Researcher: The target is a DUF3795 domain-containing protein from an unclassified Desulfotomaculum.

Target sequence: MNIAGDYDCSLVAPCGIFCGECPLFKANDNPEMLEDAKAKGYNISPCPGCRSIKGNCPVLETQCETFACANGHEVVFCFDCPDFPCVKLNPAADGADVLPHNIKVFNLCHIKQKGLEKFLEEAAHIKNRYYNGKIMIGKGPRID

Starting nanobody, numbered sequentially along the chain: EVQLVESGGGLVQAGGSLRLSCVASGITISTRSMAWYRQPPGNERDWVATIYESLTLYADSVKGRFTVSRDNAKNTLYLQMNSLEPEDTATYYCWDYKDRIWGQGTLVTVSS

The predicted pose of the binder on its target:
């Protein structure tokens, strides 16, 4: 059965994060992925995806403000908000080596320009370029 | 030139159903977000539903009763309205997020 692109569409958060590559989502099939965090005292659980839990992310004490904002602007994706790109999507060096928060605007622009199906086809490659690409000034991140 | 033309409004009894259409020209609706809004008599415009590709959002007041959809071949946006209530009486508009364009609207009147 082929529906993988359409089947996975709901796993793309309003902010552009692909939940299918999130450790909390992957923990649904691999619960051992959370054992180190639990051993350190974090109260976390597997996540079924941001749209499914309406932004009540397991690592947060309250609803994700970016999710709530997109919902309050009545948009499916943040790229349709008149304030886009806003400070909630701003990149930061803090945590950038372990969290994909800096990829949001790139993903949103990719979805807007090329559509959701094409984004889902490329999502793993985009993530790999983010974490493992070598930065070359003027050329962006490259994978050898 | 972008134009959005709504149709399908009319008078309907409470509990009834109606399907609105929004025909677009000058744009391809399959590649953008589209929405339905409504303006009750004497009130401000209220959001009803948004669609982008297969993803949809609904205002709480219409969830389970209204369905937004589109026919890409006809470049037409639809709003299927079921279980209509007098409070659904309004002029209904389609909205194009990219070009920020409204249609002229189609009037829906729900009688008790």

Modeller: Every structure and outcome here is a computed prediction, and none comes from a binding measurement.

Researcher: The first trial puts glycine in place of Thr50 and glutamine in place of Glu53, both in the nanobody's CDR2. Thr50 hydrogen-bonds to the backbone of target Glu74, while Glu53 rests against target Gly115 and Leu116 and bonds to the latter's backbone. What happens?

Modeller: The variant ranks far worse than the starting design, with no reliable placement on the target. Glycine has no hydroxyl to offer Glu74, which may matter, but the two mutations cannot be separated here.

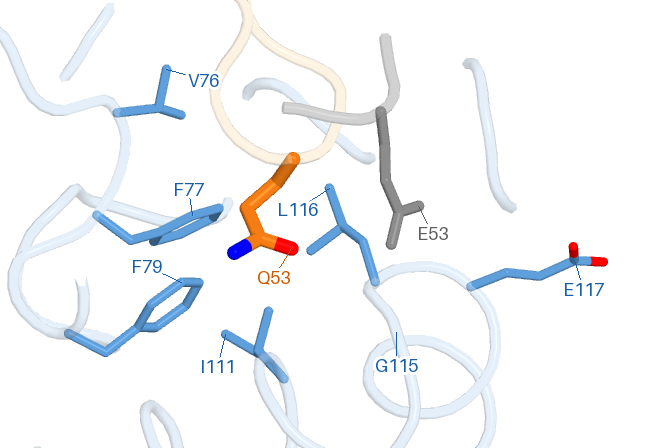
Glutamine in place of Glu53, overlaid on the starting pose near Gly115 and Leu116, with the old side chain gray, the new one orange and target residues blue. The close-ups each come from a single predicted structure, whose polar contacts are dashed; a bond that most other predictions lack is treated as absent in the text.

Researcher: What about phenylalanine in place of both Glu53 and Tyr97? Tyr97, in CDR3, bonds to the backbone of target Glu74 and packs against target Val75 and Asp80.

Modeller: Predicted binding is greatly reduced, and the pose becomes uncertain. Phenylalanine's side chain cannot form ordinary hydrogen bonds, so a polar anchor could be lost at either position.

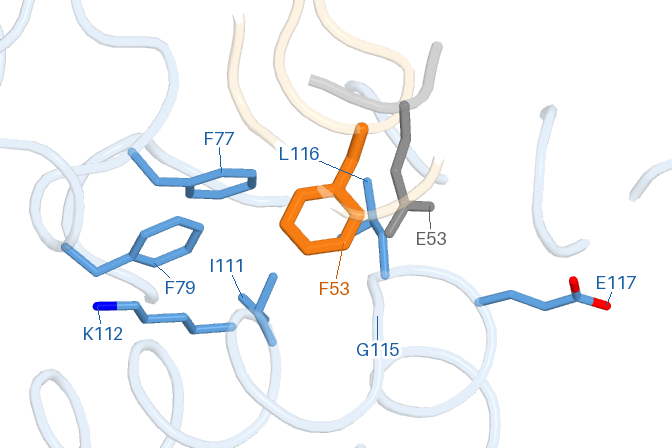
Phenylalanine in place of Glu53, overlaid on the starting pose near target Gly115 and Leu116.

Researcher: Next come valine in place of Leu57 and isoleucine in place of Arg100. Leu57, in CDR2, lies against target Val75 and Val76, while Arg100, in CDR3, has no lasting contact with the target.

Modeller: The modelled interface deteriorates sharply, leaving no dependable pose. Valine shortens a hydrophobic side chain and isoleucine removes a charge, but the contacts don't reveal which matters.

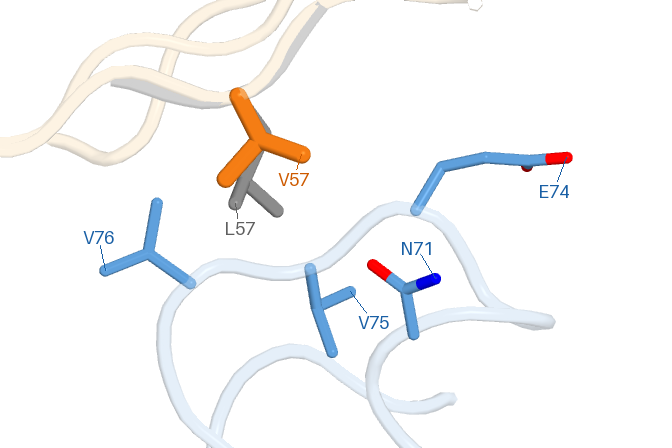
Valine in place of Leu57, overlaid on the starting pose near target Val75 and Val76.

Researcher: And tryptophan in place of both Leu55 and Arg100? Leu55, in CDR2, nestles among target Cys9, Ser10, Val76, Phe77 and Leu116.

Modeller: That ranks far worse, with no trustworthy complex. Tryptophan may be too bulky for the largely hydrophobic niche around Leu55, though the mutation at 100 could contribute.

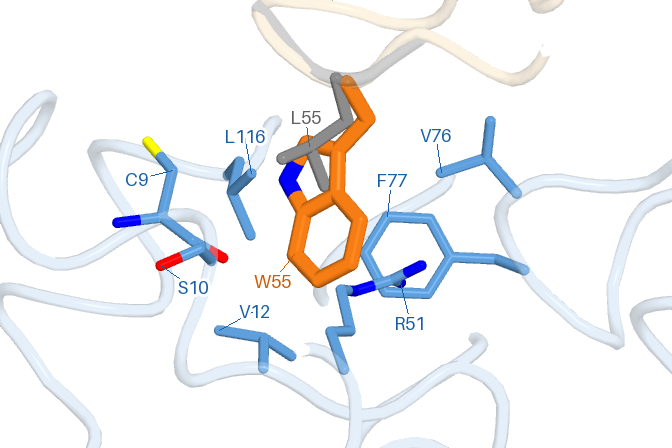
Tryptophan in place of Leu55, overlaid on the starting pose near target Cys9, Val76, Phe77 and Leu116.

Researcher: Suppose we take asparagine in place of Ser54 and threonine in place of Lys98. Ser54, in CDR2, only grazes target Cys9, and Lys98, in CDR3, makes no persistent contact.

Modeller: Predicted binding is improved, and this becomes the parent, the design that further mutations build on. Asn54 still only brushes Cys9 and Thr98 has no regular partner, so the contacts don't explain the gain.

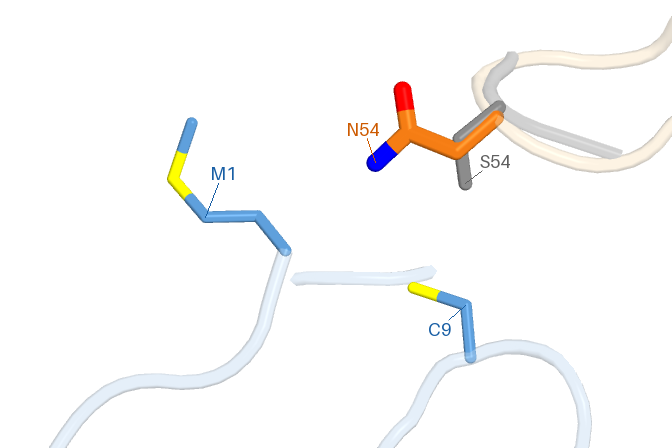
Asparagine in place of Ser54, beside target Met1 and Cys9.

Researcher: How does the new parent take glycine in place of Leu55, the residue surrounded by target Cys9, Ser10, Val76, Phe77 and Leu116?

Modeller: It ranks far worse and no longer docks convincingly. This single mutation shows that position 55 matters. Glycine presumably leaves the niche empty, and may also loosen the loop.

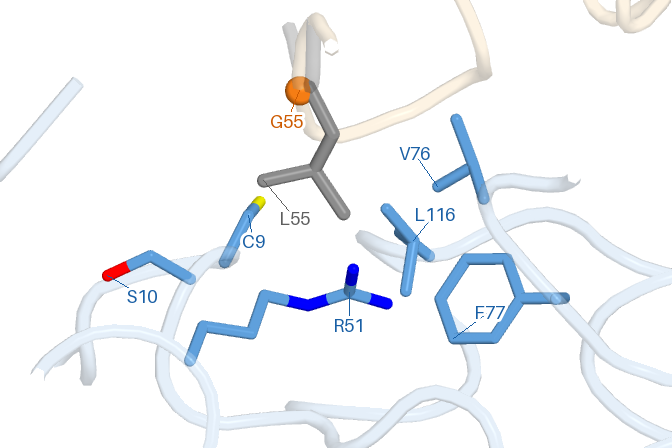
Glycine in place of Leu55, overlaid on the parent's pose near target Cys9, Val76, Phe77 and Leu116.

Researcher: Now take tyrosine in place of Leu55, in that same niche, and leucine in place of Tyr97, which touches target Glu74, Val75 and Asp80.

Modeller: Predicted binding is much reduced, with no clear pose. Tyrosine may crowd the niche, and leucine has no polar group for the backbone of Glu74. Either could be responsible.

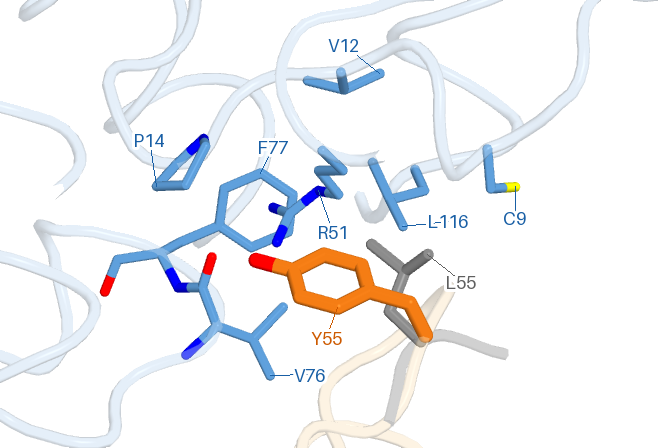
Tyrosine in place of Leu55, overlaid on the parent's pose near target Cys9, Val76, Phe77 and Leu116.

Researcher: What does arginine in place of Tyr97 do alone, given tyrosine's bond to target Glu74 and its packing on Val75 and Asp80?

Modeller: The variant ranks worse, so the parent stays. Arg97 keeps all those contacts, and the nanobody's framework Tyr37 gains a hydrogen bond to Glu74, so the contacts don't account for the decline. Perhaps a flexible chain fits less well than a rigid ring, even beside acidic residues.

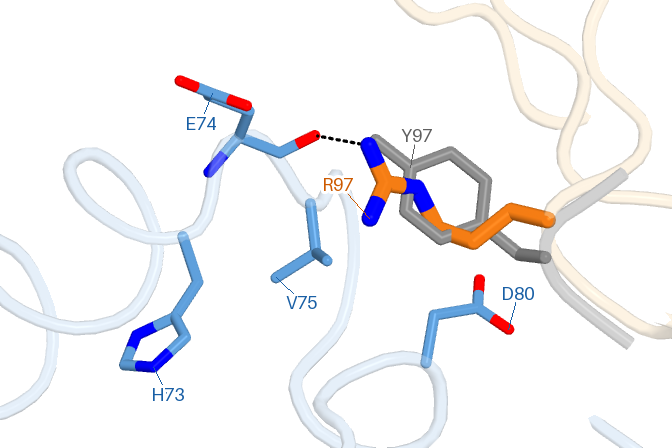
Arginine in place of Tyr97, with target His73, Glu74, Val75 and Asp80.

Researcher: Consider proline in place of Tyr52 and glutamate in place of Leu57. Tyr52, in CDR2, packs against target Val76, Phe77, Phe79, Ile111 and Leu116, and bonds to the backbone of Ile111. Leu57 covers target Val75 and Val76.

Modeller: The modelled interface deteriorates badly, and the nanobody's position is unresolved. Proline removes a broad aromatic surface and may bend the loop, while glutamate brings a charge to two valines. Both are plausible causes.

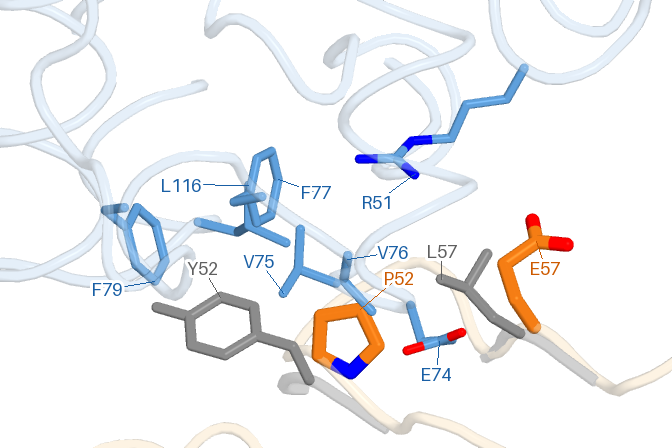
Proline in place of Tyr52 and glutamate in place of Leu57, overlaid on the parent's pose near target Val75, Val76, Phe77 and Phe79.

Researcher: What about glycine in place of Leu55, in its niche, together with asparagine in place of Leu57, next to the target's valines?

Modeller: This ranks far worse, without a credible pose. Glycine at 55 does that by itself, so the trial says little about asparagine.

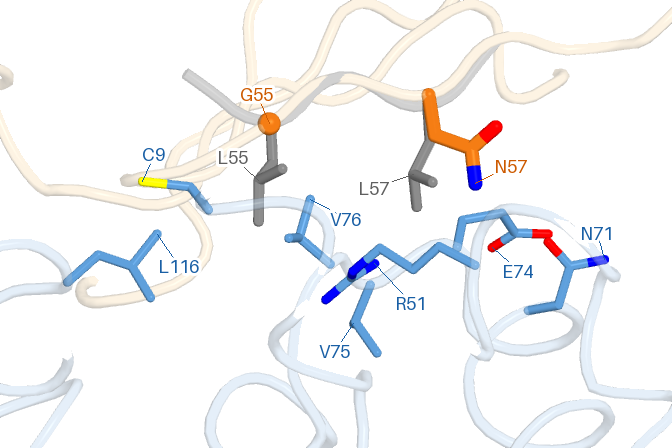
Glycine in place of Leu55 and asparagine in place of Leu57, overlaid on the parent's pose near target Cys9, Val75, Val76 and Leu116.

Researcher: In CDR1, Ser33 hydrogen-bonds to target Asp80. How does asparagine in place of Ser33 fare?

Modeller: Predicted binding is heavily reduced, and no reliable complex emerges. Asparagine can also donate hydrogen bonds, so the likely problem is size or geometry: this spot may have room only for something as short as serine.

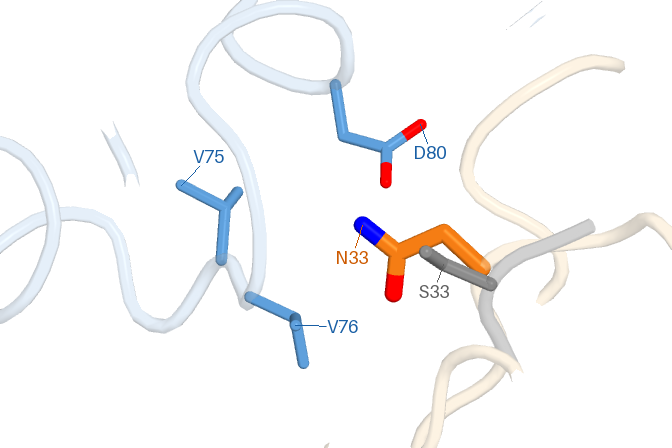
Asparagine in place of Ser33, overlaid on the parent's pose near target Val75, Val76 and Asp80.

Researcher: And valine in place of Leu57 by itself, where leucine meets target Val75 and Val76?

Modeller: The modelled interface improves, and this is the new parent. Val57 touches target Arg51, Val75 and Val76 only lightly, but the nanobody's Tyr37 now bonds to Glu74 and its Asn54 packs against Cys9. The shorter side chain may let the nanobody settle differently. This casts suspicion on isoleucine at 100 in the earlier pairing, although that trial had a different parent.

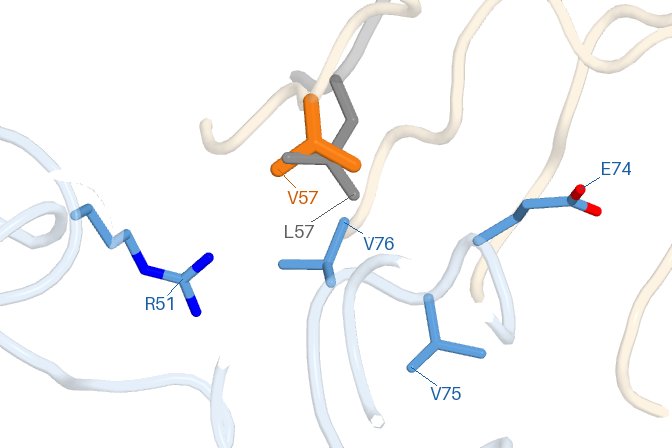
Valine in place of Leu57, with target Arg51, Glu74, Val75 and Val76.

Researcher: Next are valine in place of Thr50 and phenylalanine in place of Tyr97. Both old residues bond to the backbone of target Glu74. Thr50 now also touches target Val76, and Tyr97 still meets Val75 and Asp80.

Modeller: The pair ranks far worse, and the pose is in doubt. Each mutation roughly preserves shape while removing a hydroxyl, which suggests that at least one of those hydrogen bonds is important.

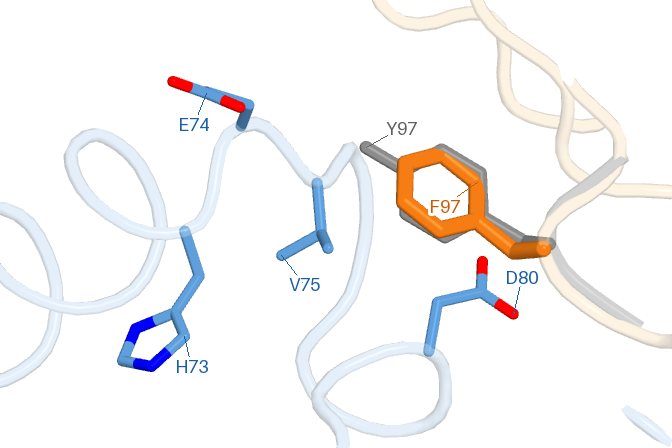
Phenylalanine in place of Tyr97, overlaid on the parent's pose near target Glu74, Val75 and Asp80.

Researcher: What about just glycine in place of Thr50, the residue against target Glu74 and Val76?

Modeller: Predicted binding is drastically reduced, with no convincing placement. Threonine probably supplies both a hydroxyl for Glu74 and a small packing surface for Val76. Glycine alone could therefore explain the first trial's result.

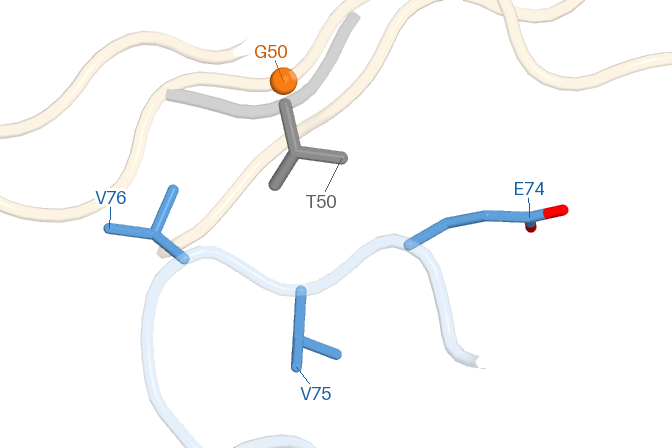
Glycine in place of Thr50, overlaid on the parent's pose near target Glu74, Val75 and Val76.

Researcher: Take threonine in place of Tyr52, which spans the target's hydrophobic patch around Phe77, Phe79 and Ile111, with phenylalanine in place of Tyr97, beside target Glu74, Val75 and Asp80.

Modeller: The modelled interface deteriorates severely, and no firm pose remains. Threonine is probably too short to cover the patch and reach the backbone of Ile111, but the missing hydroxyl at 97 may share the blame.

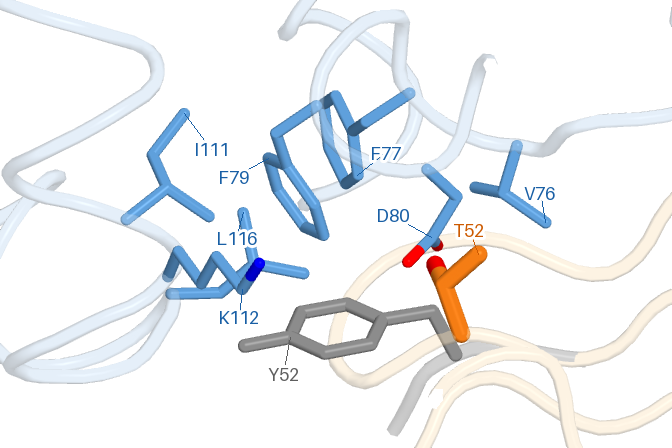
Threonine in place of Tyr52, overlaid on the parent's pose near target Phe77, Phe79 and Ile111.

Researcher: How about glutamine in place of Glu53 and glycine in place of Asn54? Glu53 packs against target Gly115 and Leu116 and bonds to the latter's backbone, while Asn54 leans on target Cys9.

Modeller: The variant ranks better, and both mutations are kept. Gln53 retains the Gly115 contact and the bond to Leu116, though not the packing against it, and Gly54 just skims Cys9. Removing a negative charge near target Glu117 may help, or glycine may ease the loop's turn, but neither is tested alone.

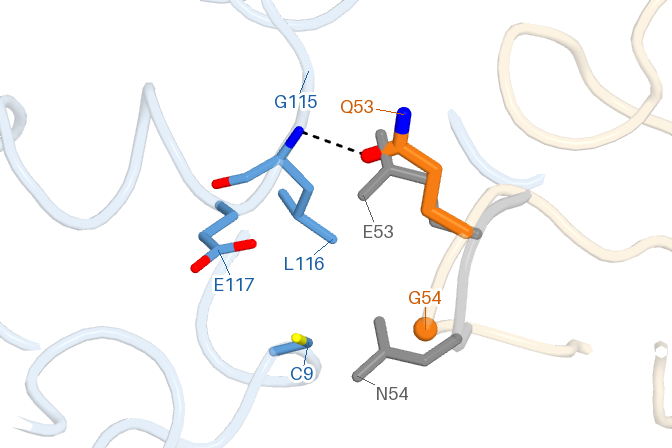
Glutamine in place of Glu53 and glycine in place of Asn54, with target Cys9, Gly115, Leu116 and Glu117.

Researcher: Which design is best overall?

Modeller: That one, which ranks far better than the start and has a confidently predicted interface. It carries Gln53, Gly54, Val57 and Thr98.

Final sequence: EVQLVESGGGLVQAGGSLRLSCVASGITISTRSMAWYRQPPGNERDWVATIYQGLTVYADSVKGRFTVSRDNAKNTLYLQMNSLEPEDTATYYCWDYTDRIWGQGTLVTVSS

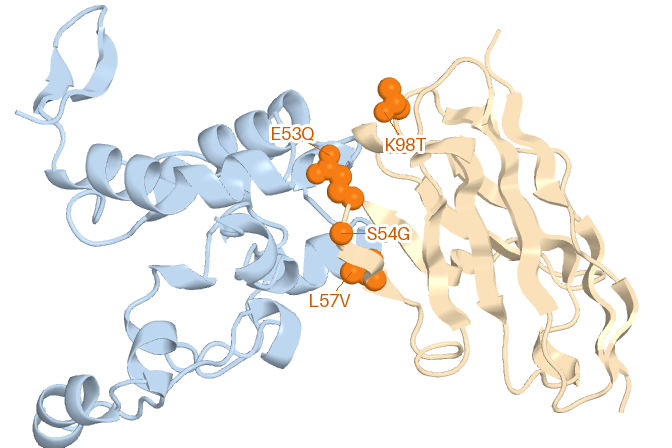
The whole final complex, with the target pale blue, the nanobody pale orange and the side chains that differ from the start as orange spheres.

Researcher: So what does this target want from a binder?

Modeller: The predictions favor a hydrophobic core supplied by CDR2. Leu55 fills the niche between target Cys9, Ser10, Val76, Phe77 and Leu116, while Tyr52 covers target Phe77, Phe79 and Ile111 and bonds to the last one's backbone. Around that core they favor well-placed hydrogen bonds: Ser33 to target Asp80, Thr50 and Tyr97 to the backbone of target Glu74, and Gln53 to the backbone of target Leu116. Framework Tyr37 and Trp47 also meet Glu74. There is more freedom at 54, and compact valine is preferred to leucine at 57.

The clearest things to avoid, each shown by a single mutation, are glycine at 50 or 55, asparagine at 33 and, less severely, arginine at 97. Paired mutations also argue, less firmly, against large aromatics at 55, shrinking Tyr52, removing the hydroxyls at 50 and 97, and hydrophobic replacements for Arg100.